The target was a D-Ala-D-Ala carboxypeptidase family metallohydrolase from Pseudomonadota: MSERISPHFRRGEFACSCGCGFDTVDHGTLEILEATREHFGVPVTVTSGCRCPEYNARIGGAAHSQHKVSRAADIQVKGVDPDEVHDWIDANFPFVSLGRYDTFTHVDTRSDGPARWDG

The starting binder was a nanobody of 118 residues: QVQLQESGGGLVQAGGSLRLSCAASGTIYSDDAMGWYRQAPGKEREFVATIKSDGTTKYADSVKGRFTISRDNAKNTVYLQMNSLKPEDTAVYYCAVAEYRGGFRLYWGQGTQVTVSS

Here is the predicted structure of the unmutated complex.
């Protein structure tokens, strides 16, 4: 059982899927996820957090992916359409970068943002 | 560390105007954004406007055309000119800075009350 790092999230939820142990998350990214959890009032699943360089390359991730530097999370909110999650974060935290995907919402705190794209 | 001090709030009649100011102390980088949020009693805090040092702005739909954000980069001060005020604009207005370098952080001011009477 991993360390709780905020009211609704544990460190292990952000761990690289390859099992290498890379499991850090930018404080600001975590803060956005907590705001999202509090707003919708239902569980938020981190479907992708950290990706080490090797794992990121293996799954075809972008060379400059913010998952490689602990600034990104892909999330699903239980019972809530990904577009609704995206639109709420866009309206409330326009400072952050968002990717609109069919089954999840990508959020990251890249310093050269804010960026918006469709997956 | 960034500390923020708002001023300019007060009581104003509907249709009137107010100008809010927020001075930041500490280091503000060129890619940081400054902005405003507001919170009415019993409601969630909501975004109002943001501006980057290059002048790029974004506004909440509810304030577009009525509010104007500006900044003085030399003084690290952000302003919110609020025109055509409505009772629905009544809220505590919070200054915010989004710092990106060294990890993303949001800094918040203490807030200033704006009350719009009908």
């Amino acid at each position: 059982m991993s360390e709780r790092i905020s009211p609704h999230f544990r460190r292990g939820e952000f761990a690289c899927s390859c099992g290498c142990g890379f499991d850090t998350v930018d404080h600001g990214t975590l803060e956005i996820l907590e705001a999202t959890r509090e707003h919708f009032g239902v569980p938020v699943t981190v479907t992708s957090g950290c990706r080490c360089p090797e794992y990121n390359a293996r799954i075809g991730g972008a060379a400059h992916s913010q998952h490689k530097v602990s600034r990104a999370a892909d999330i699903q909110v239980k019972g809530v359409d990904p577009d609704e999650v995206h639109d709420w974060i866009d309206a409330n935290f326009p400072f952050v970068s968002l990717g609109r995907y069919d089954t999840f919402t990508h959020v990251d705190t890249r310093s050269d943002g804010p960026a918006r794209w469709d997956g | 560390q960034v500390q923020l001090q708002e001023s300019g709030g007060g009581l104003v009649q509907a249709g009137g105007s107010l100008r809010l100011s927020c001075a930041a102390s500490g280091t503000i980088y060129s890619d940081d954004a400054m902005g405003w949020y507001r919170q009415a009693p019993g409601k969630e805090r909501e975004f109002v406007a943001t501006i980057k040092s290059d002048g790029t702005t974004k506004y909440a739909d509810s304030v577009k055309g009525r509010f104007t954000i500006s900044r003085d980069n030399a003084k690290n001060t952000v302003y919110l000119q609020m025109n055509s005020l409505k009772p629905e604009d009544t809220a505590v207005y919070y200054c915010a800075v989004a710092e990106y370098r060294g990890g993303f952080r949001l800094y918040w001011g203490q807030g200033t009350q704006v009350t719009v009477s009908s």

The site comprised helical stretches around target Gly28, His39 and Asn92, and loops carrying Asp26, Arg71, Phe93 to Val96, and Thr109 to Pro114. The nanobody met it with all three CDR loops and with framework residues Tyr37, Glu44 and Phe47. Numbering runs sequentially along each chain and follows no antibody scheme. All structures and changes in binding described here were computed, and none was measured.

## Design 1: position 33

For the Ala33→Pro variant, the interface was predicted to bind worse than the start. Binder Ala33, in CDR1, had rested against target Phe95, whereas the variant could not be placed reliably. Proline restricts the backbone and lacks an amide hydrogen, so it may have distorted the loop's base.

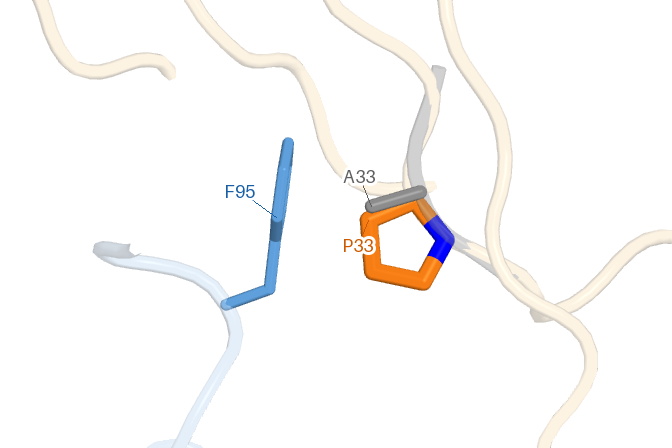
Ala33→Pro is overlaid on the earlier design's pose beside target Phe95, with the old side chain gray, the new one orange and target residues blue. Each close-up shows one of several predicted models, with close polar atoms joined by dashes; a bond that most other predictions lack is treated as absent in the text.

## Design 2: positions 31, 100 and 101

Asp31→Val + Tyr100→His + Arg101→Lys greatly weakened predicted binding. In CDR3, binder Tyr100 had lain against target Phe95 and Ser111, hydrogen bonding to the Phe95 backbone and, through its own backbone, to Arg71. Binder Asp31 and Arg101 had only grazed the target. Disturbing position 100 was a plausible cause, but the variant's pose was uncertain and the substitutions were not separated.

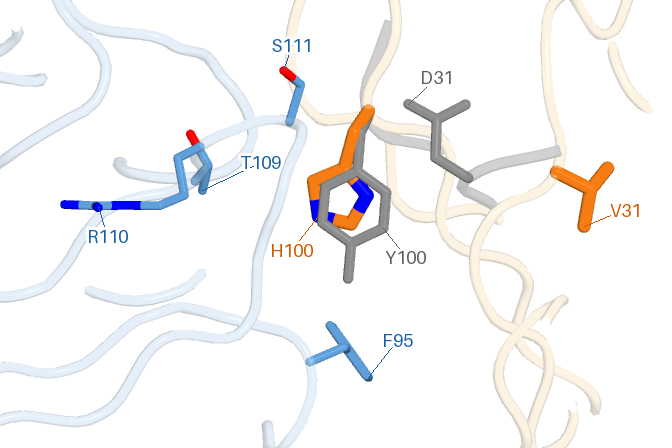
Tyr100→His and Asp31→Val are shown with target Phe95, Thr109, Arg110 and Ser111.

## Design 3: positions 58, 101 and 104

Carrying Lys58→Leu + Arg101→Asp + Phe104→Glu, the binder formed a far weaker modelled interaction than the running best. No dependable pose emerged. Binder Lys58, in CDR2, had formed a salt bridge with target Asp90, which leucine cannot make. Binder Phe104, in CDR3, had nestled among target Gly28, Phe95, Val96 and Thr109. A carboxylate in those largely nonpolar surroundings was probably costly, although it was never tried alone.

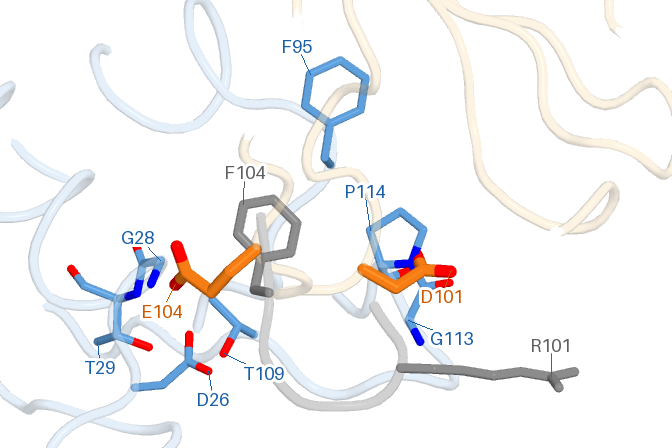
Phe104→Glu and Arg101→Asp are overlaid on the earlier pose, with target residues including Asp26, Gly28, Phe95 and Thr109.

## Design 4: positions 53 and 99

Next to the running best, the Ser53→Asp + Glu99→Leu variant was predicted to bind worse. Neither binder Ser53 in CDR2 nor Glu99 in CDR3 had touched the target consistently, and the variant's placement was unresolved. The contacts did not explain the loss.

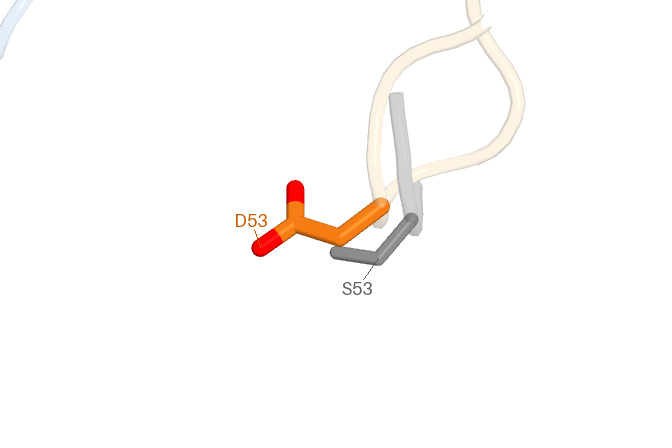
Ser53→Asp is overlaid on the earlier pose, with no target residue near enough to draw.

## Design 5: position 106

For the Leu106→Tyr variant, computed binding was poorer. Binder Leu106, late in CDR3, had leaned on target Phe95, while tyrosine yielded no trustworthy arrangement. A larger, rigid ring may have fitted this spot less well than a branched aliphatic side chain.

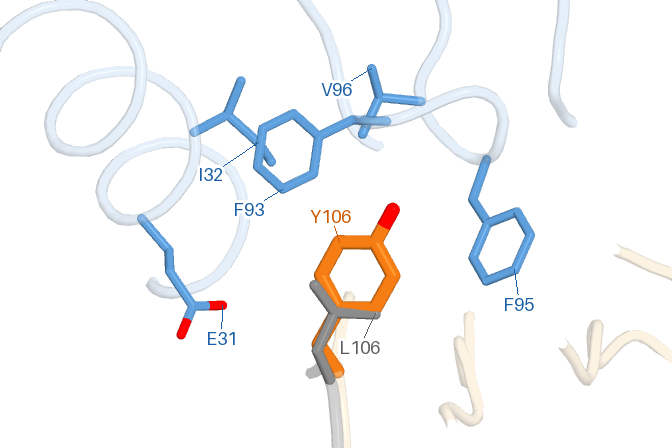
Leu106→Tyr is shown with target Glu31, Ile32, Phe93, Phe95 and Val96.

## Design 6: position 100

Tyr100→Glu weakened predicted binding and left the binder's position in doubt. Glutamate replaced a ring that had covered target Phe95 and Ser111. Partly burying a charge means stripping away water, a cost that this spot apparently did not repay.

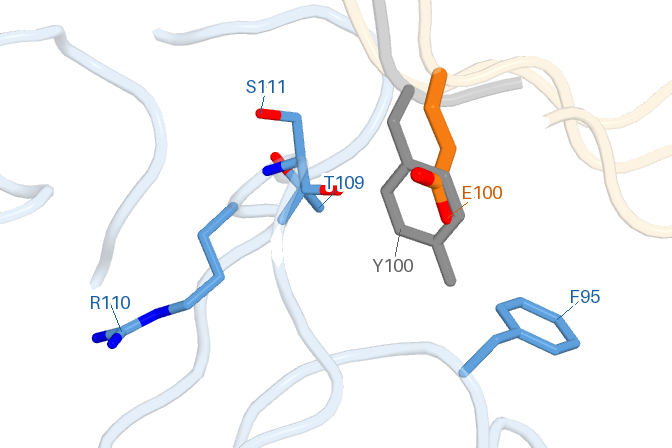
Tyr100→Glu is shown with target Phe95, Thr109, Arg110 and Ser111.

## Design 7: position 50

Carrying Thr50→Val, the binder formed a stronger predicted interaction than the running best. This CDR2 position touched target Phe95 both before and after. Valine has nearly the shape of threonine, with a methyl in place of the hydroxyl, so it probably gave the ring a more nonpolar neighbour. Val50 was carried forward.

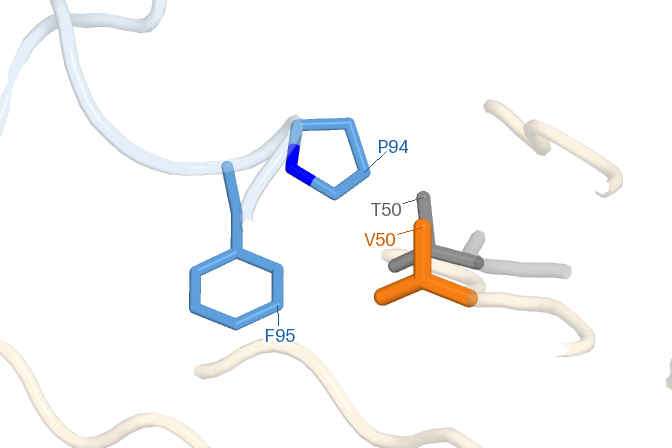
Thr50→Val is shown with target Pro94 and Phe95.

## Design 8: positions 52 and 106

Next to the running best, the Lys52→Tyr + Leu106→Lys variant was expected to bind far worse. Binder Lys52, in CDR2, had hydrogen bonded to the backbone of target Gly113, and Leu106 had adjoined target Phe95. The variant gave no credible pose. Losing that bond, placing a charge beside Phe95, or both could have been responsible.

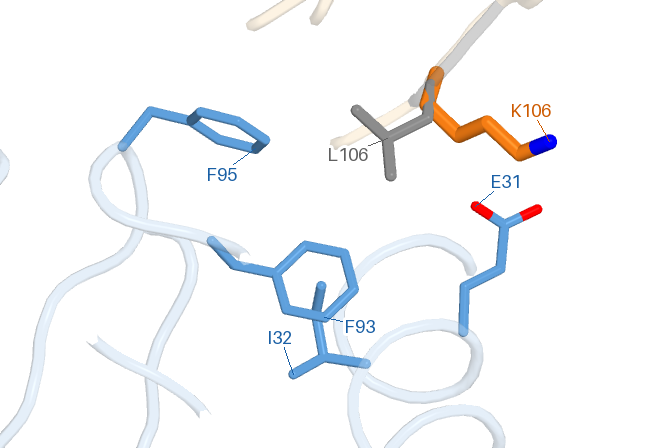
Leu106→Lys is overlaid on the earlier pose with target Glu31, Ile32, Phe93 and Phe95.

## Design 9: position 98

For the Ala98→Val variant, the modelled interface bound better. At the base of CDR3, both alanine and valine met target Phe95. The added methyl groups may have filled space beside the ring in this particular binder. Val98 joined Val50 in the running best.

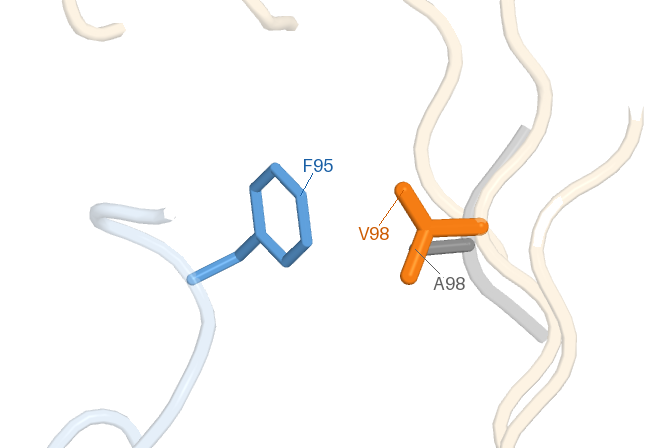
Ala98→Val is shown with target Phe95.

## Design 10: position 106

Leu106→Phe weakened computed binding. In the running best, binder Leu106 only brushed target Glu31, Phe93 and Phe95, whereas phenylalanine pressed against these and Ile32. More contact therefore did not mean better predicted binding. As with tyrosine, the ring may have crowded this edge of the site.

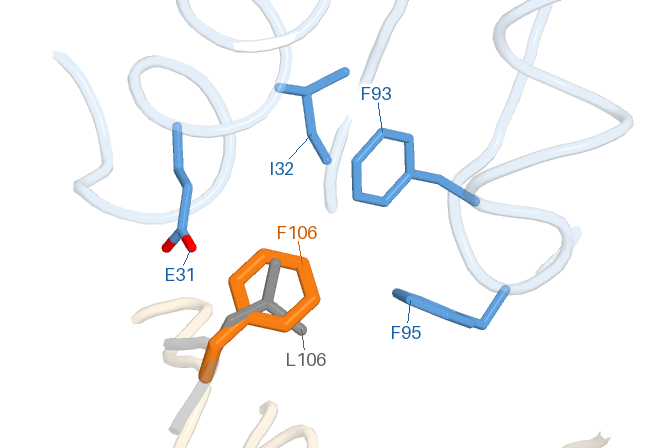
Leu106→Phe is shown with target Glu31, Ile32, Phe93 and Phe95.

## Design 11: positions 33 and 100

Carrying Ala33→Tyr + Tyr100→Phe, the binder formed a far stronger predicted interaction than the running best. Binder Ala33 had by then no stable contact, but Tyr33 reached target Phe95. Phe100 gave up the hydrogen bond to the Phe95 backbone, kept its backbone bond to Arg71, and lay against Arg110 as well as Ser111.

Elsewhere, binder Val50, Lys58 and Phe104 gained contact with target Phe95, Pro114 and Ile32, respectively. The interface may have settled more snugly, though neither substitution could be credited alone. Both were carried forward.

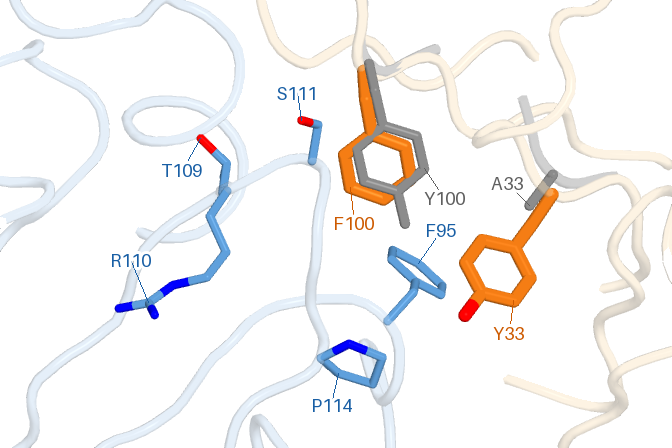
Tyr100→Phe and Ala33→Tyr are shown with target Phe95, Thr109, Arg110, Ser111 and Pro114.

## Design 12: position 104

Next to the running best, the Phe104→Leu variant was predicted to bind about equally well. Leucine retained the contacts with target Gly28, Ile32 and Thr109 and the backbone bond to Asp26. It added a backbone bond to Gly28 but missed Phe95 and Val96. Target Phe95 also lost binder Tyr37 and Val50 as neighbours and gained Phe100. These shifts apparently balanced, and Phe104 stayed.

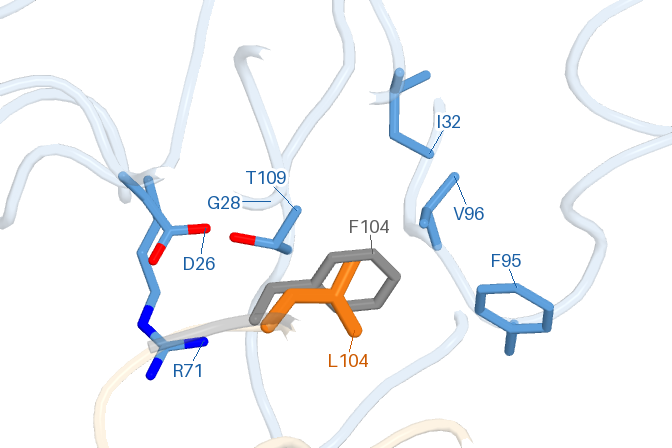
Phe104→Leu is shown with target residues including Asp26, Gly28, Ile32, Phe95 and Thr109.

## Design 13: positions 58, 100 and 102

For the Lys58→Phe + Phe100→Ala + Gly102→Tyr variant, computed binding was essentially unchanged. Binder Phe58 touched target Pro94 and Pro114, as lysine had, and Tyr102 in CDR3 found no lasting partner. Ala100 lost the packing against target Arg110 and Ser111 but preserved the backbone bond to Arg71. The ring at 100 thus seemed dispensable, unless the other substitutions compensated. None was kept.

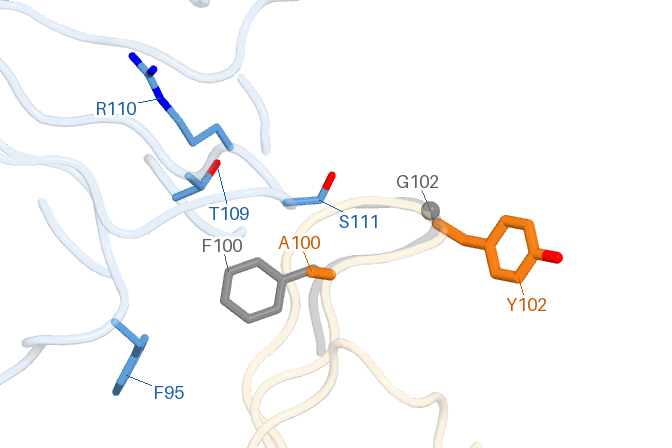
Phe100→Ala and Gly102→Tyr are shown with target Phe95, Thr109, Arg110 and Ser111.

## Design 14: positions 98, 99 and 101

Val98→Ala + Glu99→Thr + Arg101→Leu strengthened predicted binding. Binder Ala98 still met target Phe95, while positions 99 and 101 had no persistent contact before or after. Binder Phe100 gained target Thr109, and Lys58 lost Pro114. The contacts gave no clear explanation, though removing two charged side chains may have altered how CDR3 sat. All three were carried forward, undoing the earlier valine.

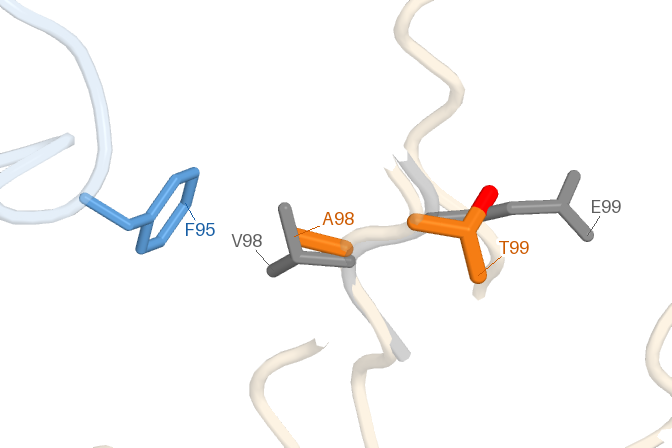
Val98→Ala and Glu99→Thr are shown with target Phe95.

## Design 15: position 58

Carrying Lys58→Phe, the binder formed a modelled interaction that roughly matched the running best. Lysine had touched target Pro94, and phenylalanine reached Pro114 too. Either a lysine's hydrocarbon stem or a ring can lie against proline, which may explain the tolerance. Lys58 remained.

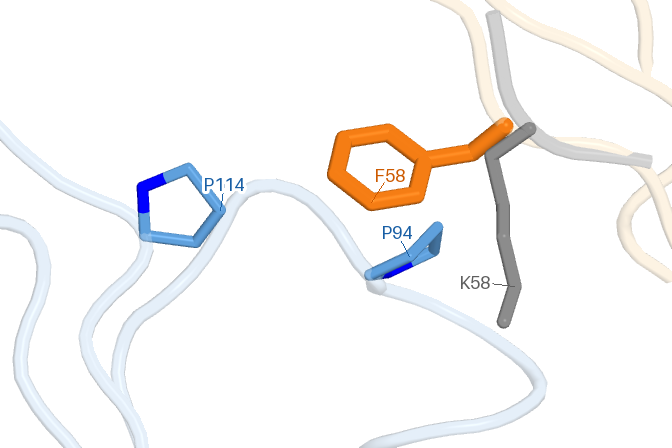
Lys58→Phe is shown with target Pro94 and Pro114.

## Design 16: positions 56 and 102

Next to the running best, the Thr56→Ser + Gly102→Tyr variant was expected to bind about as well. Binder position 56, in CDR2, stayed clear of the target, and Tyr102 merely skimmed target Arg71, as glycine had. Binder Phe100 picked up target Phe95 without evident benefit. Both substitutions seemed peripheral, and neither was retained.

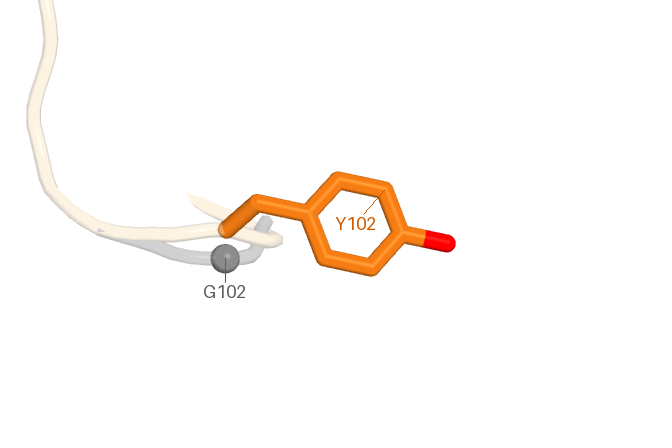
Gly102→Tyr is shown with no target residue close enough to draw.

## Design 17: positions 50 and 102

For the Val50→Thr + Gly102→Tyr variant, predicted binding was about the same. Binder Val50 had sat against target Phe95, whereas threonine made only glancing contact with Pro94 and Phe95. Tyr102 again grazed target Arg71. Valine's earlier advantage may have faded once Tyr33 also covered Phe95, or Tyr102 may have masked a loss. The running best stood.

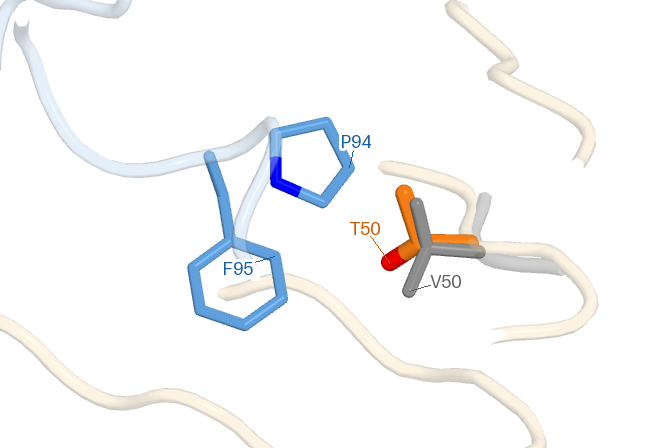
Val50→Thr is shown with target Pro94 and Phe95.

## The overall best design

Design 14 was best overall, with a confidently modelled interface and far better predicted binding than the start. It carried Ala33→Tyr + Thr50→Val + Glu99→Thr + Tyr100→Phe + Arg101→Leu.

Its sequence was: QVQLQESGGGLVQAGGSLRLSCAASGTIYSDDYMGWYRQAPGKEREFVAVIKSDGTTKYADSVKGRFTISRDNAKNTVYLQMNSLKPEDTAVYYCAVATFLGGFRLYWGQGTQVTVSS

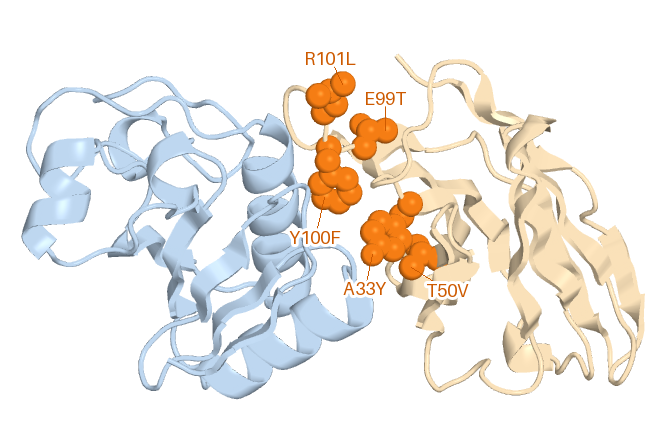
The whole final complex is shown with the target pale blue, the binder pale orange and side chains differing from the start as orange spheres.

## What the target wanted from a binder

Above all, the predictions favored nonpolar packing around target Phe95, supplied by binder Tyr33, Val50, Ala98, Phe104 and Leu106. Positions 50 and 98 suited small, uncharged side chains, with valine's advantage apparently depending on context. Position 104 accepted phenylalanine or leucine against target Gly28, Ile32 and Thr109, while 106 preferred leucine. The largest gain paired tyrosine at 33 with phenylalanine at 100, although alanine at 100 was tolerated in one combination. Position 58 took lysine or phenylalanine beside target Pro94.

The final interface also had contacts whose worth was not tested separately. The binder backbone hydrogen bonded to target Arg71 at position 100, and to Asp26 and Gly28 at 104. Binder Arg105 formed a salt bridge with target Asp26. In the framework, Tyr37 bonded to the target's Asn92 backbone, Glu44 bonded to His39, and Phe47 covered Asn92 and Pro94.

The predictions disfavored proline at 33, glutamate at 100 and aromatic rings at 106. Charges at 104 and 106 were also suspect, though they were tried only alongside other substitutions. Overall, the computed results favored a close, uncharged fit around target Phe95, with added bulk useful only where there was room for it.